A phenylalanine on a helix, with a lysine beside it, is the landmark of this site. It belongs to a restriction endonuclease type II-like domain-containing protein from Betaproteobacteria, and the binder is a nanobody. The structures here are models, so every effect on binding is a prediction drawn from them, not a measurement.

Target sequence: MRLSLAEAKRLGLKIAAATPAARSTAGRGRKGRMPEDVLWMSVRASYPEAVREYQGAVPGRRFRIDVALVDEKIAIECDGWQYHGKFKSAHETDRERQNLLAVAGWLILRFTSGQIFKDLSGVSATIDAAVQQRRALL

Starting nanobody, numbered sequentially rather than by an antibody scheme: QVQLVETGGGLVQAGGSLRLSCATSGFIDDILFMGWYRQAPGKERELVASILSKDPNLYADSVKGRFTISRDNAKNTISLEMNSLKPDDTAVYYCNIIYDDDGFTSNWGQGTQVTVSS

Modelled complex:
């Protein structure tokens, strides 16, 4: 069903705007947290104990985990920000964080924005498998 | 530049209903994500409902069973049906979309105010 001109005007729809807009400068380089929000809602739905923005994984450090299952020590992260590589210290810091989480006993799962938006059921299945495996080790 | 206009807000008593609408300047046939967010004063913007391209719609726990997100591709609109409204639902409501794998999004609009009185 197509809107009439009058209906489009009442809804505030741009009548002549069929041209795709250029990407917003406000949206470029400062991605919204939409992939993280979707990930959080999905994990929370299955695991009510999930914690968002968890910082307690490595004592004495303030590493932030997007979504944590603390009892299982599973860190679930959206890897939506492309890693640059223009600065050696940025690469070294990311590796240090990942290694310290691993030494502290955390299983780290990372998913791209594309996986989250296009295959959330697959993302959920991977998380479920990790939870099952970690719980079975007892 | 894709533009979004949110409408349908207003003042309603607790237990009442509202239908929000999001009109877009672009087609929504091949989008990756469409979502309704809300922001109460002094709080961060939170996702309350979303449509994904291939997976079931998602809802925040606080709105499950009360809110329904839908799309009408012919009208280029995204809607949020809100039932059994509570004072805690008072916020400015915003829609947003992501079109492709590189994260191209629309700008945030002005939003539409929903006020639920007890």
């Amino acid at each position: 069903m197509r809107l009439s001109l009058a209906e489009a005007k009442r809804l505030g729809l741009k009548i002549a705007a069929a041209t795709p807009a250029a990407r917003s400068t406000a949206g470029r380089g400062r991605k919204g947290r939409m992939p993280e929000d979707v990930l959080w809602m999905s994990v929370r739905a299955s695991y009510p104990e999930a914690v968002r923005e968890y910082q307690g994984a490595v004592p004495g450090r303030r590493f932030r985990i997007d979504v944590a299952l603390v009892d299982e020590k599973i860190a679930i992260e959206c890897d939506g920000w492309q890693y640059h590589g223009k600065f050696k210290s940025a690469h070294e810091t990311d590796r240090e964080r990942q290694n310290l989480l691993a030494v502290a006993g955390w299983l780290i799962l990372r998913f791209t924005s594309g996986q989250i938006f296009k295959d959330l059921s697959g993302v959920s299945a991977t998380i479920d498998a990790a939870v099952q495996q970690r719980r079975a080790l007892l | 530049q894709v533009q979004l206009v949110e409408t349908g807000g207003g003042l309603v008593q607790a237990g009442g209903s509202l239908r929000l609408s999001c009109a877009t300047s672009g087609f929504i046939d091949d989008i990756l994500f469409m979502g309704w967010y809300r922001q109460a004063p002094g709080k961060e913007r939170e996702l309350v409902a979303s449509i994904l391209s291939k997976d079931p719609n998602l809802y925040a726990d606080s709105v499950k069973g009360r809110f329904t997100i839908s799309r009408d591709n012919a009208k280029n609109t995204i809607s949020l049906e809100m039932n059994s409204l509570k004072p805690d639902d008072t916020a400015v409501y915003y829609c947003n979309i992501i079109y492709d794998d590189d994260g191209f999004t629309s700008n945030w609009g002005q939003g539409t105010q929903v006020t639920v009185s007890s």

The landmark pair is target F117 and K118, and binder L32 lies against both. Binder F33 and I98 each span target F117 and M34, which sits on another helix. Framework Y37 and L47 meet that helix around target D37, while in CDR2, L52 and L58 rest on target L120 and D55 hydrogen-bonds to L120 and S121. Salt bridges join binder D61 to target R44 and binder D101 to target K118. Each mutant is compared with the parent sequence, meaning the best design so far.

What happens with L52→Y and S53→V in CDR2?

Result: Predicted affinity decreases. In the parent, L52 sits against target V38 and L120, and S53 only grazes F117 and K118. The mutant cannot be placed reliably, so its contacts are unknown. Tyrosine may be too bulky here, but valine could share the blame.

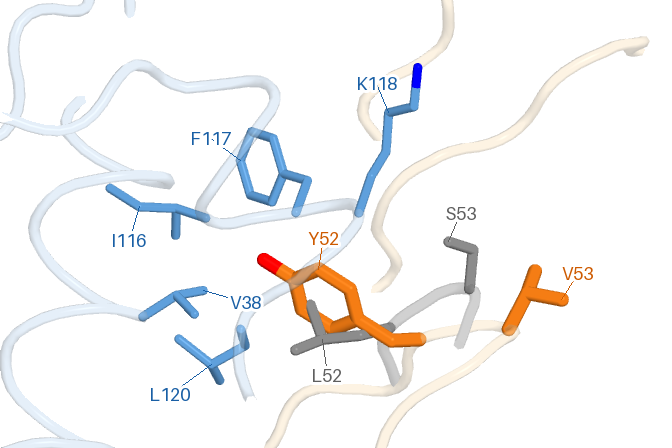
L52→Y and S53→V laid onto the parent's pose near target V38, F117 and L120, with old side chains gray, new ones orange and target residues blue. Each close-up shows one of several predicted models, with close polar atoms joined by dashes; the discussion ignores those that don't recur across predictions.

How do I98→M and F104→W fare in CDR3?

Result: Predicted affinity is essentially unchanged, and the parent stays. Methionine keeps isoleucine's contacts with target M34 and F117, as suits a swap between greasy side chains. The binder shifts, and the ring at 104 leaves target R23 for A18 and P20, with no evident net benefit.

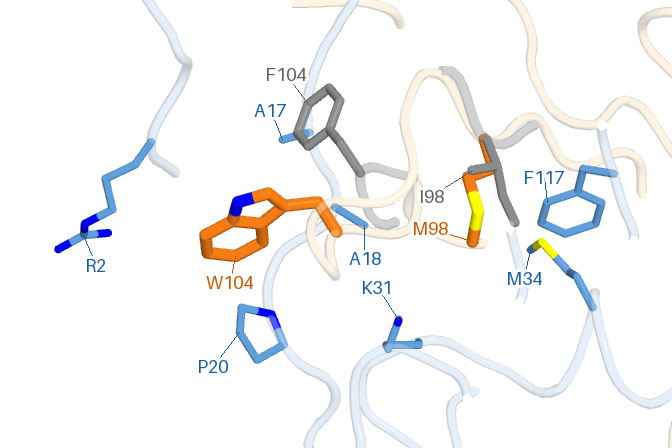
F104→W and I98→M with target A18, P20, M34 and F117, the old binder laid onto the new pose.

What about K54→T in CDR2 with N107→S in CDR3?

Result: The pair decreases predicted affinity. Position 54 skims target K118 before and after, and 107 has no lasting contact, so local contacts explain little. The pose moves, however, separating binder F33 from target M34, and binder L52 and L58 from target L120. Those hydrophobic losses may outweigh the contacts gained elsewhere.

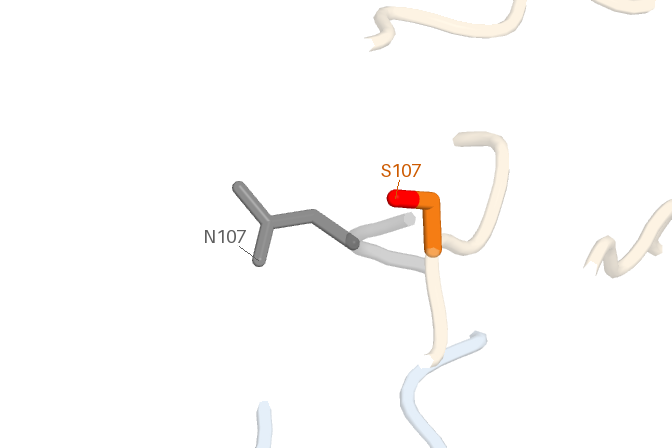
N107→S, the old binder laid onto the new pose, with no target residue near enough to draw.

What if F104→W is paired with S106→E, also in CDR3?

Result: Predicted affinity increases, and this mutant becomes the parent sequence. Where phenylalanine lay on target R23, tryptophan spreads over K31, G32, M34 and P35, where a loop runs into a helix. S106 had no stable partner, but glutamate reaches target G32 and hydrogen-bonds to the backbone of R33. Tryptophan brought no gain alongside I98→M, so glutamate may help settle CDR3 here, though neither change is tested alone. In the shifted pose, binder S53 bonds to the backbone of target F117, L52 also touches F117, and L58 lies on M41 and L120.

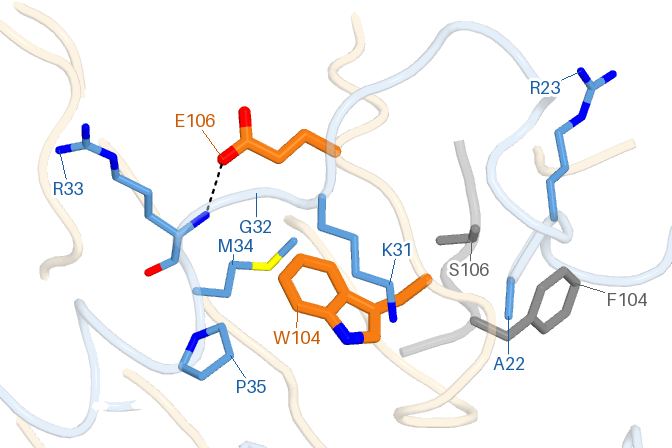
F104→W and S106→E with target R23, K31, G32, R33, M34 and P35.

How does CDR2 respond to S50→M, S53→P and L58→W?

Result: Predicted affinity decreases sharply, and no dependable pose emerges. S50 just brushed target M41, and L58 rested on M41 and L120, so enlarging both may crowd that surface. Proline also cannot donate a hydrogen bond to the backbone of target F117. Any of these could contribute.

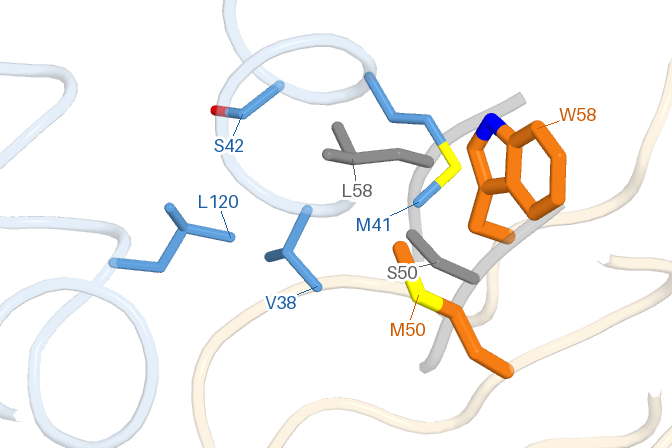
L58→W and S50→M with target V38, M41, S42 and L120.

What follows from S53→N and P56→I in the same loop?

Result: There is a decrease in predicted affinity. Isoleucine reaches target L120, which proline did not, but asparagine loses serine's bond to the F117 backbone and only skirts F117 and K118. As the binder shifts, its L52 leaves target L120 and its D55 loses a backbone bond there. The new hydrophobic contact seems not to repay these losses.

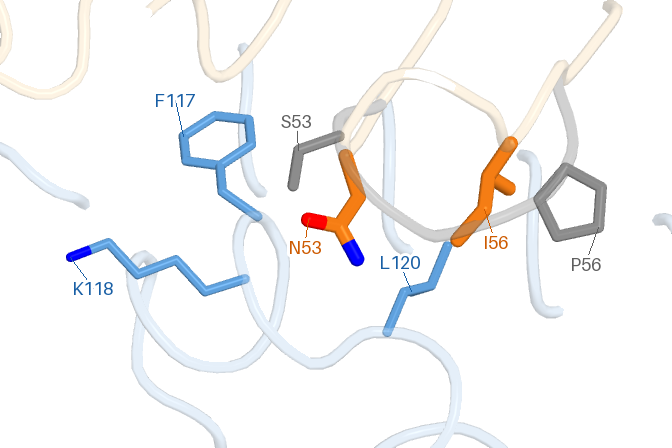
S53→N and P56→I with target F117, K118 and L120, the old binder laid onto the new pose.

Where do G26→D in CDR1 and L52→P and L58→V in CDR2 lead?

Result: They bring a large decrease in predicted affinity, with no trustworthy pose. G26 made no regular contact, but the leucines together covered target V38, M41, F117 and L120. Proline may distort CDR2, and valine at 58 may fall short of the target, though the effects cannot be separated.

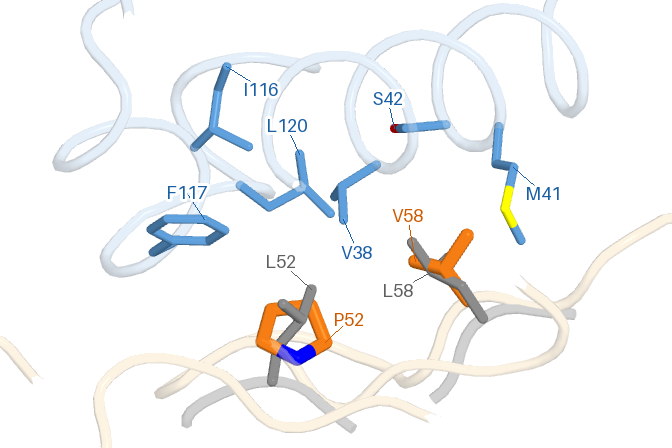
L58→V and L52→P with target V38, M41, F117 and L120.

What do F27→G, D55→K and I98→V do, with a change in each CDR?

Result: Predicted affinity decreases steeply. Lysine still touches target L120 but makes none of aspartate's hydrogen bonds to L120 and S121. The shorter valine keeps target M34 and loses F117. Position 27 has no firm contact either way, while binder W104 slips off target K31 and G32. Weakening several parts of the interface together plausibly explains the size of the drop.

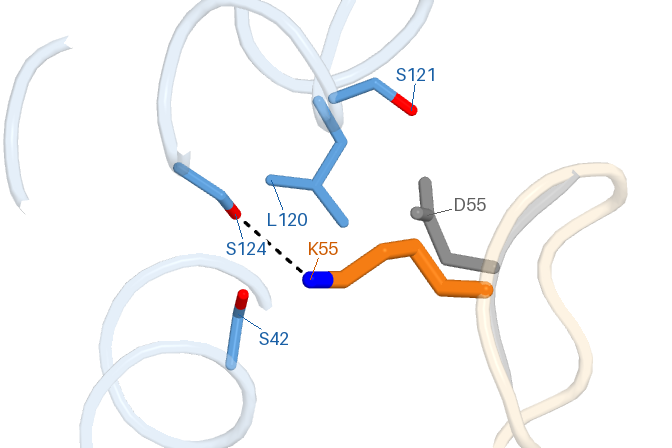
D55→K with target L120, S121 and S124, the old binder laid onto the new pose.

How about Y99→N and D101→T in CDR3?

Result: This mutant's predicted affinity decreases. Position 99 stays clear of the target, and threonine gives up the contact D101 had with target G114. Binder D100 gains a salt bridge to target K118, but E106 moves from target G32 to M34. The rearrangement of CDR3 may be the cost.

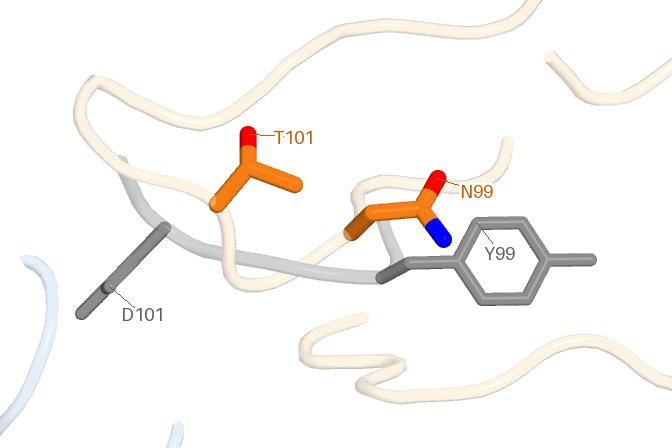
D101→T and Y99→N, the old binder laid onto the new pose, with no target residue within drawing range.

What comes of G26→P and F33→W in CDR1, with W104→L in CDR3?

Result: Predicted affinity decreases. Position 26 remains out of contact, and tryptophan at 33 keeps target M34, V38 and F117. The clearer difference is at 104, where leucine abandons target K31, G32, M34 and P35 for S113, while binder E106 loses G32. A small branched side chain probably cannot cover the surface that a broad ring does.

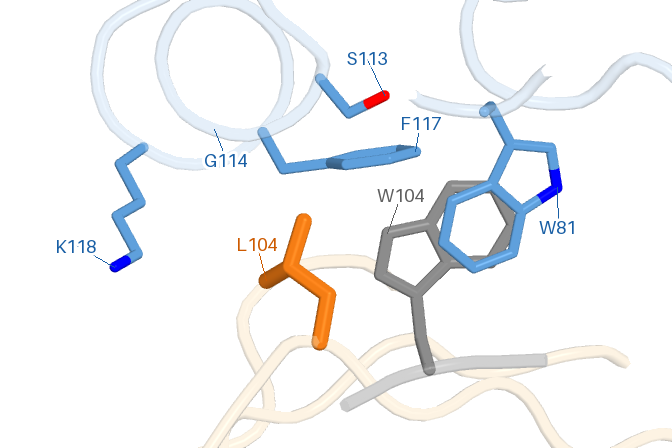
W104→L with target W81, S113 and F117, the old binder laid onto the new pose.

And F33→L in CDR1, together with D55→S and Y59→R in CDR2?

Result: Together they decrease predicted affinity. Leucine touches target M41 instead of M34, V38 and F117. Serine merely grazes target S121, without aspartate's hydrogen bonds, and position 59 trades a faint contact with M41 for another with A45. Since phenylalanine and tryptophan at 33 can both span the two helices, an aromatic ring seems to suit that position, although this mutant does not isolate it.

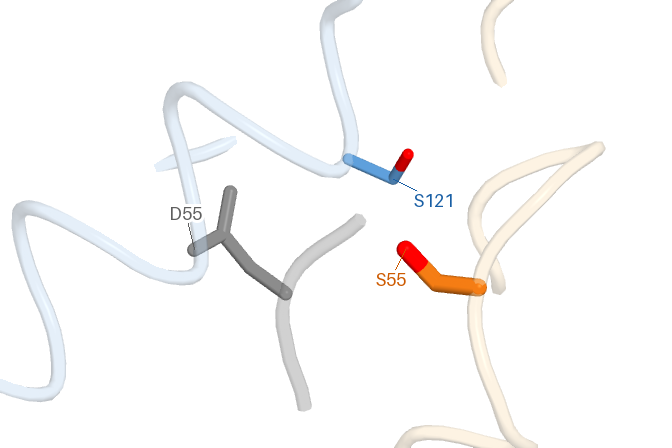
D55→S with target S121, the old binder laid onto the new pose.

What is the effect of D102→T, W104→R and T105→N in CDR3?

Result: Predicted affinity decreases. None of the new residues holds a lasting contact. D102 and T105 touched the target only lightly, so losing W104's broad contact is the likeliest cause. Arginine may also be unwelcome beside a target loop that already carries positive K31 and R33.

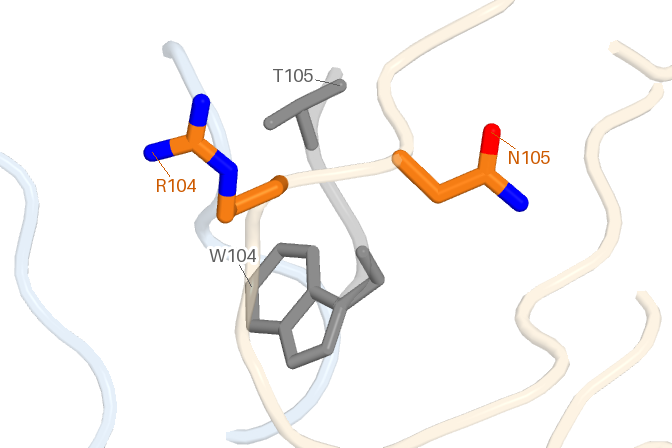
W104→R and T105→N, the old binder laid onto the new pose, with no target residue close enough to show.

How does the binder take F27→E in CDR1 with Y99→W and D100→I in CDR3?

Result: Its predicted affinity decreases. These positions have no consistent target contact before or after, so the contacts do not explain the outcome. The pose shifts, perhaps because these residues help shape the binder's own loops.

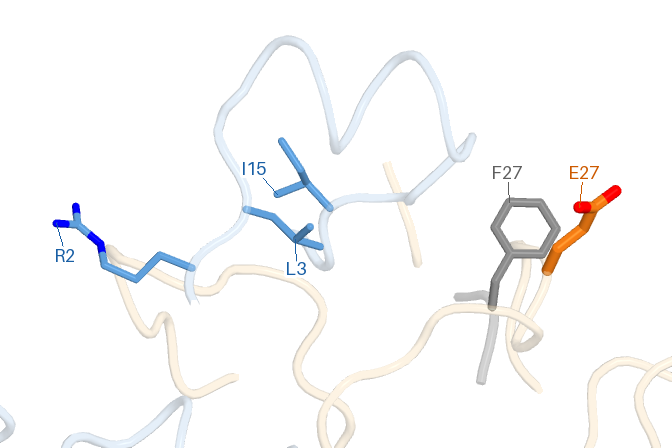
F27→E with target R2, L3 and I15.

What of Y59→N in CDR2 with Y99→N and D102→G in CDR3?

Result: The decrease in predicted affinity is large. Locally little differs: position 59 still brushes target M41, 99 stays apart, and 102 loses a light touch on K31. Elsewhere, binder F33 and N96 both lose target M34, and W104 loses K31. Removing the tyrosines and adding a flexible glycine may loosen the support for those contacts.

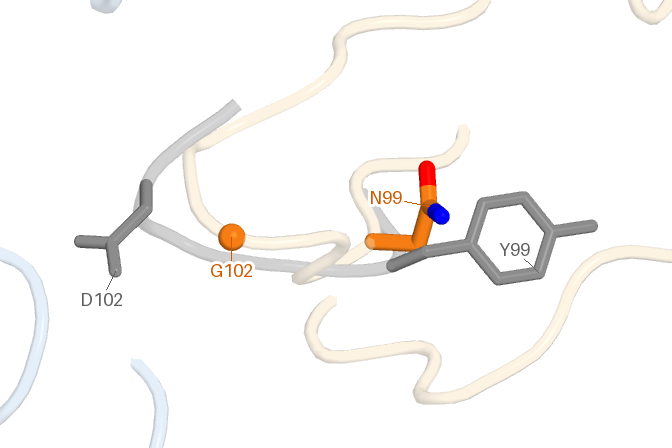
D102→G and Y99→N, the old binder laid onto the new pose, with no target residue near enough to appear.

What happens with D29→V in CDR1 and L52→V in CDR2?

Result: Predicted affinity holds about level, and the parent is kept. Position 29 exchanges a salt bridge with target R2 for faint contacts with L5, I15 and A17. Valine at 52 retains target V38 and F117 but not L120. Binder D55 loses hydrogen bonds, while L58 gains target S42, and E106 and W108 gain M34, so gains and losses may cancel.

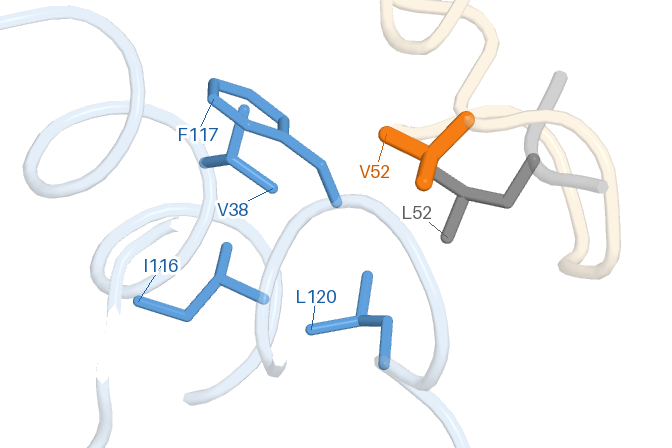
L52→V with target V38, I116, F117 and L120.

What if L52→V, S53→N and P56→I come together in CDR2?

Result: Predicted affinity increases, making this the new parent sequence. Valine keeps leucine's contacts with target V38, F117 and L120. Serine's bond to the F117 backbone gives way to asparagine's bond to the backbone of K118, a residue it also lies against. Isoleucine adds a contact with target L120 as binder D55 withdraws from it. S53→N and P56→I were unfavorable on this same parent without L52→V, so valine makes the difference in this setting. Its smaller size may let the loop settle where the other changes become useful.

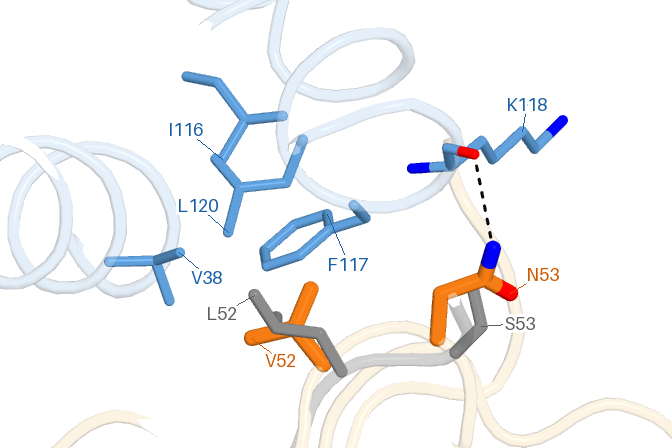
L52→V and S53→N with target V38, F117, K118 and L120, the old binder laid onto the new pose.

This mutant is the best design overall, carrying L52→V, S53→N, P56→I, F104→W and S106→E. Its predicted affinity is far higher than the starting design's, though the modelled interface is only moderately certain.

Final sequence: QVQLVETGGGLVQAGGSLRLSCATSGFIDDILFMGWYRQAPGKERELVASIVNKDINLYADSVKGRFTISRDNAKNTISLEMNSLKPDDTAVYYCNIIYDDDGWTENWGQGTQVTVSS

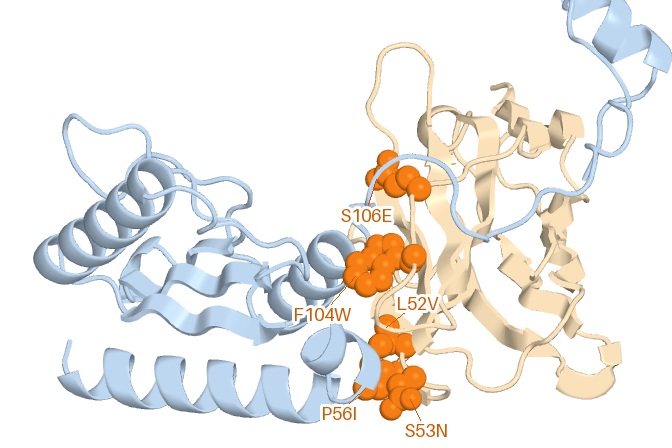
The whole final complex, with the target pale blue, the binder pale orange and side chains that differ from the start as orange spheres.

What, then, does this target want? The predictions favor hydrophobic cover over target M34, V38, M41, F117 and L120. That means an aromatic ring at binder 33, and aliphatic side chains at 32, 47, 58 and 98, the last long enough to reach both M34 and F117. In CDR2 they favor valine at 52, asparagine at 53 and isoleucine at 56 as a set. In CDR3 they favor tryptophan at 104, which finally rests on target P35 and F117, with glutamate at 106 bonding to the R33 backbone. Around this core, the models keep binder Y37 bonded to target D37, and acidic residues at 61 and 101 facing target R44 and K118.

The predictions disfavor combinations that put tyrosine or proline at 52, proline at 53, tryptophan at 58, leucine at 33, or leucine or arginine at 104. They also caution against freely replacing residues such as F27 and Y99, which may shape the loops without touching the target. Finally, a new salt bridge alone promises little: binder D100 finds target K118 repeatedly, always in mutants whose predicted affinity decreases.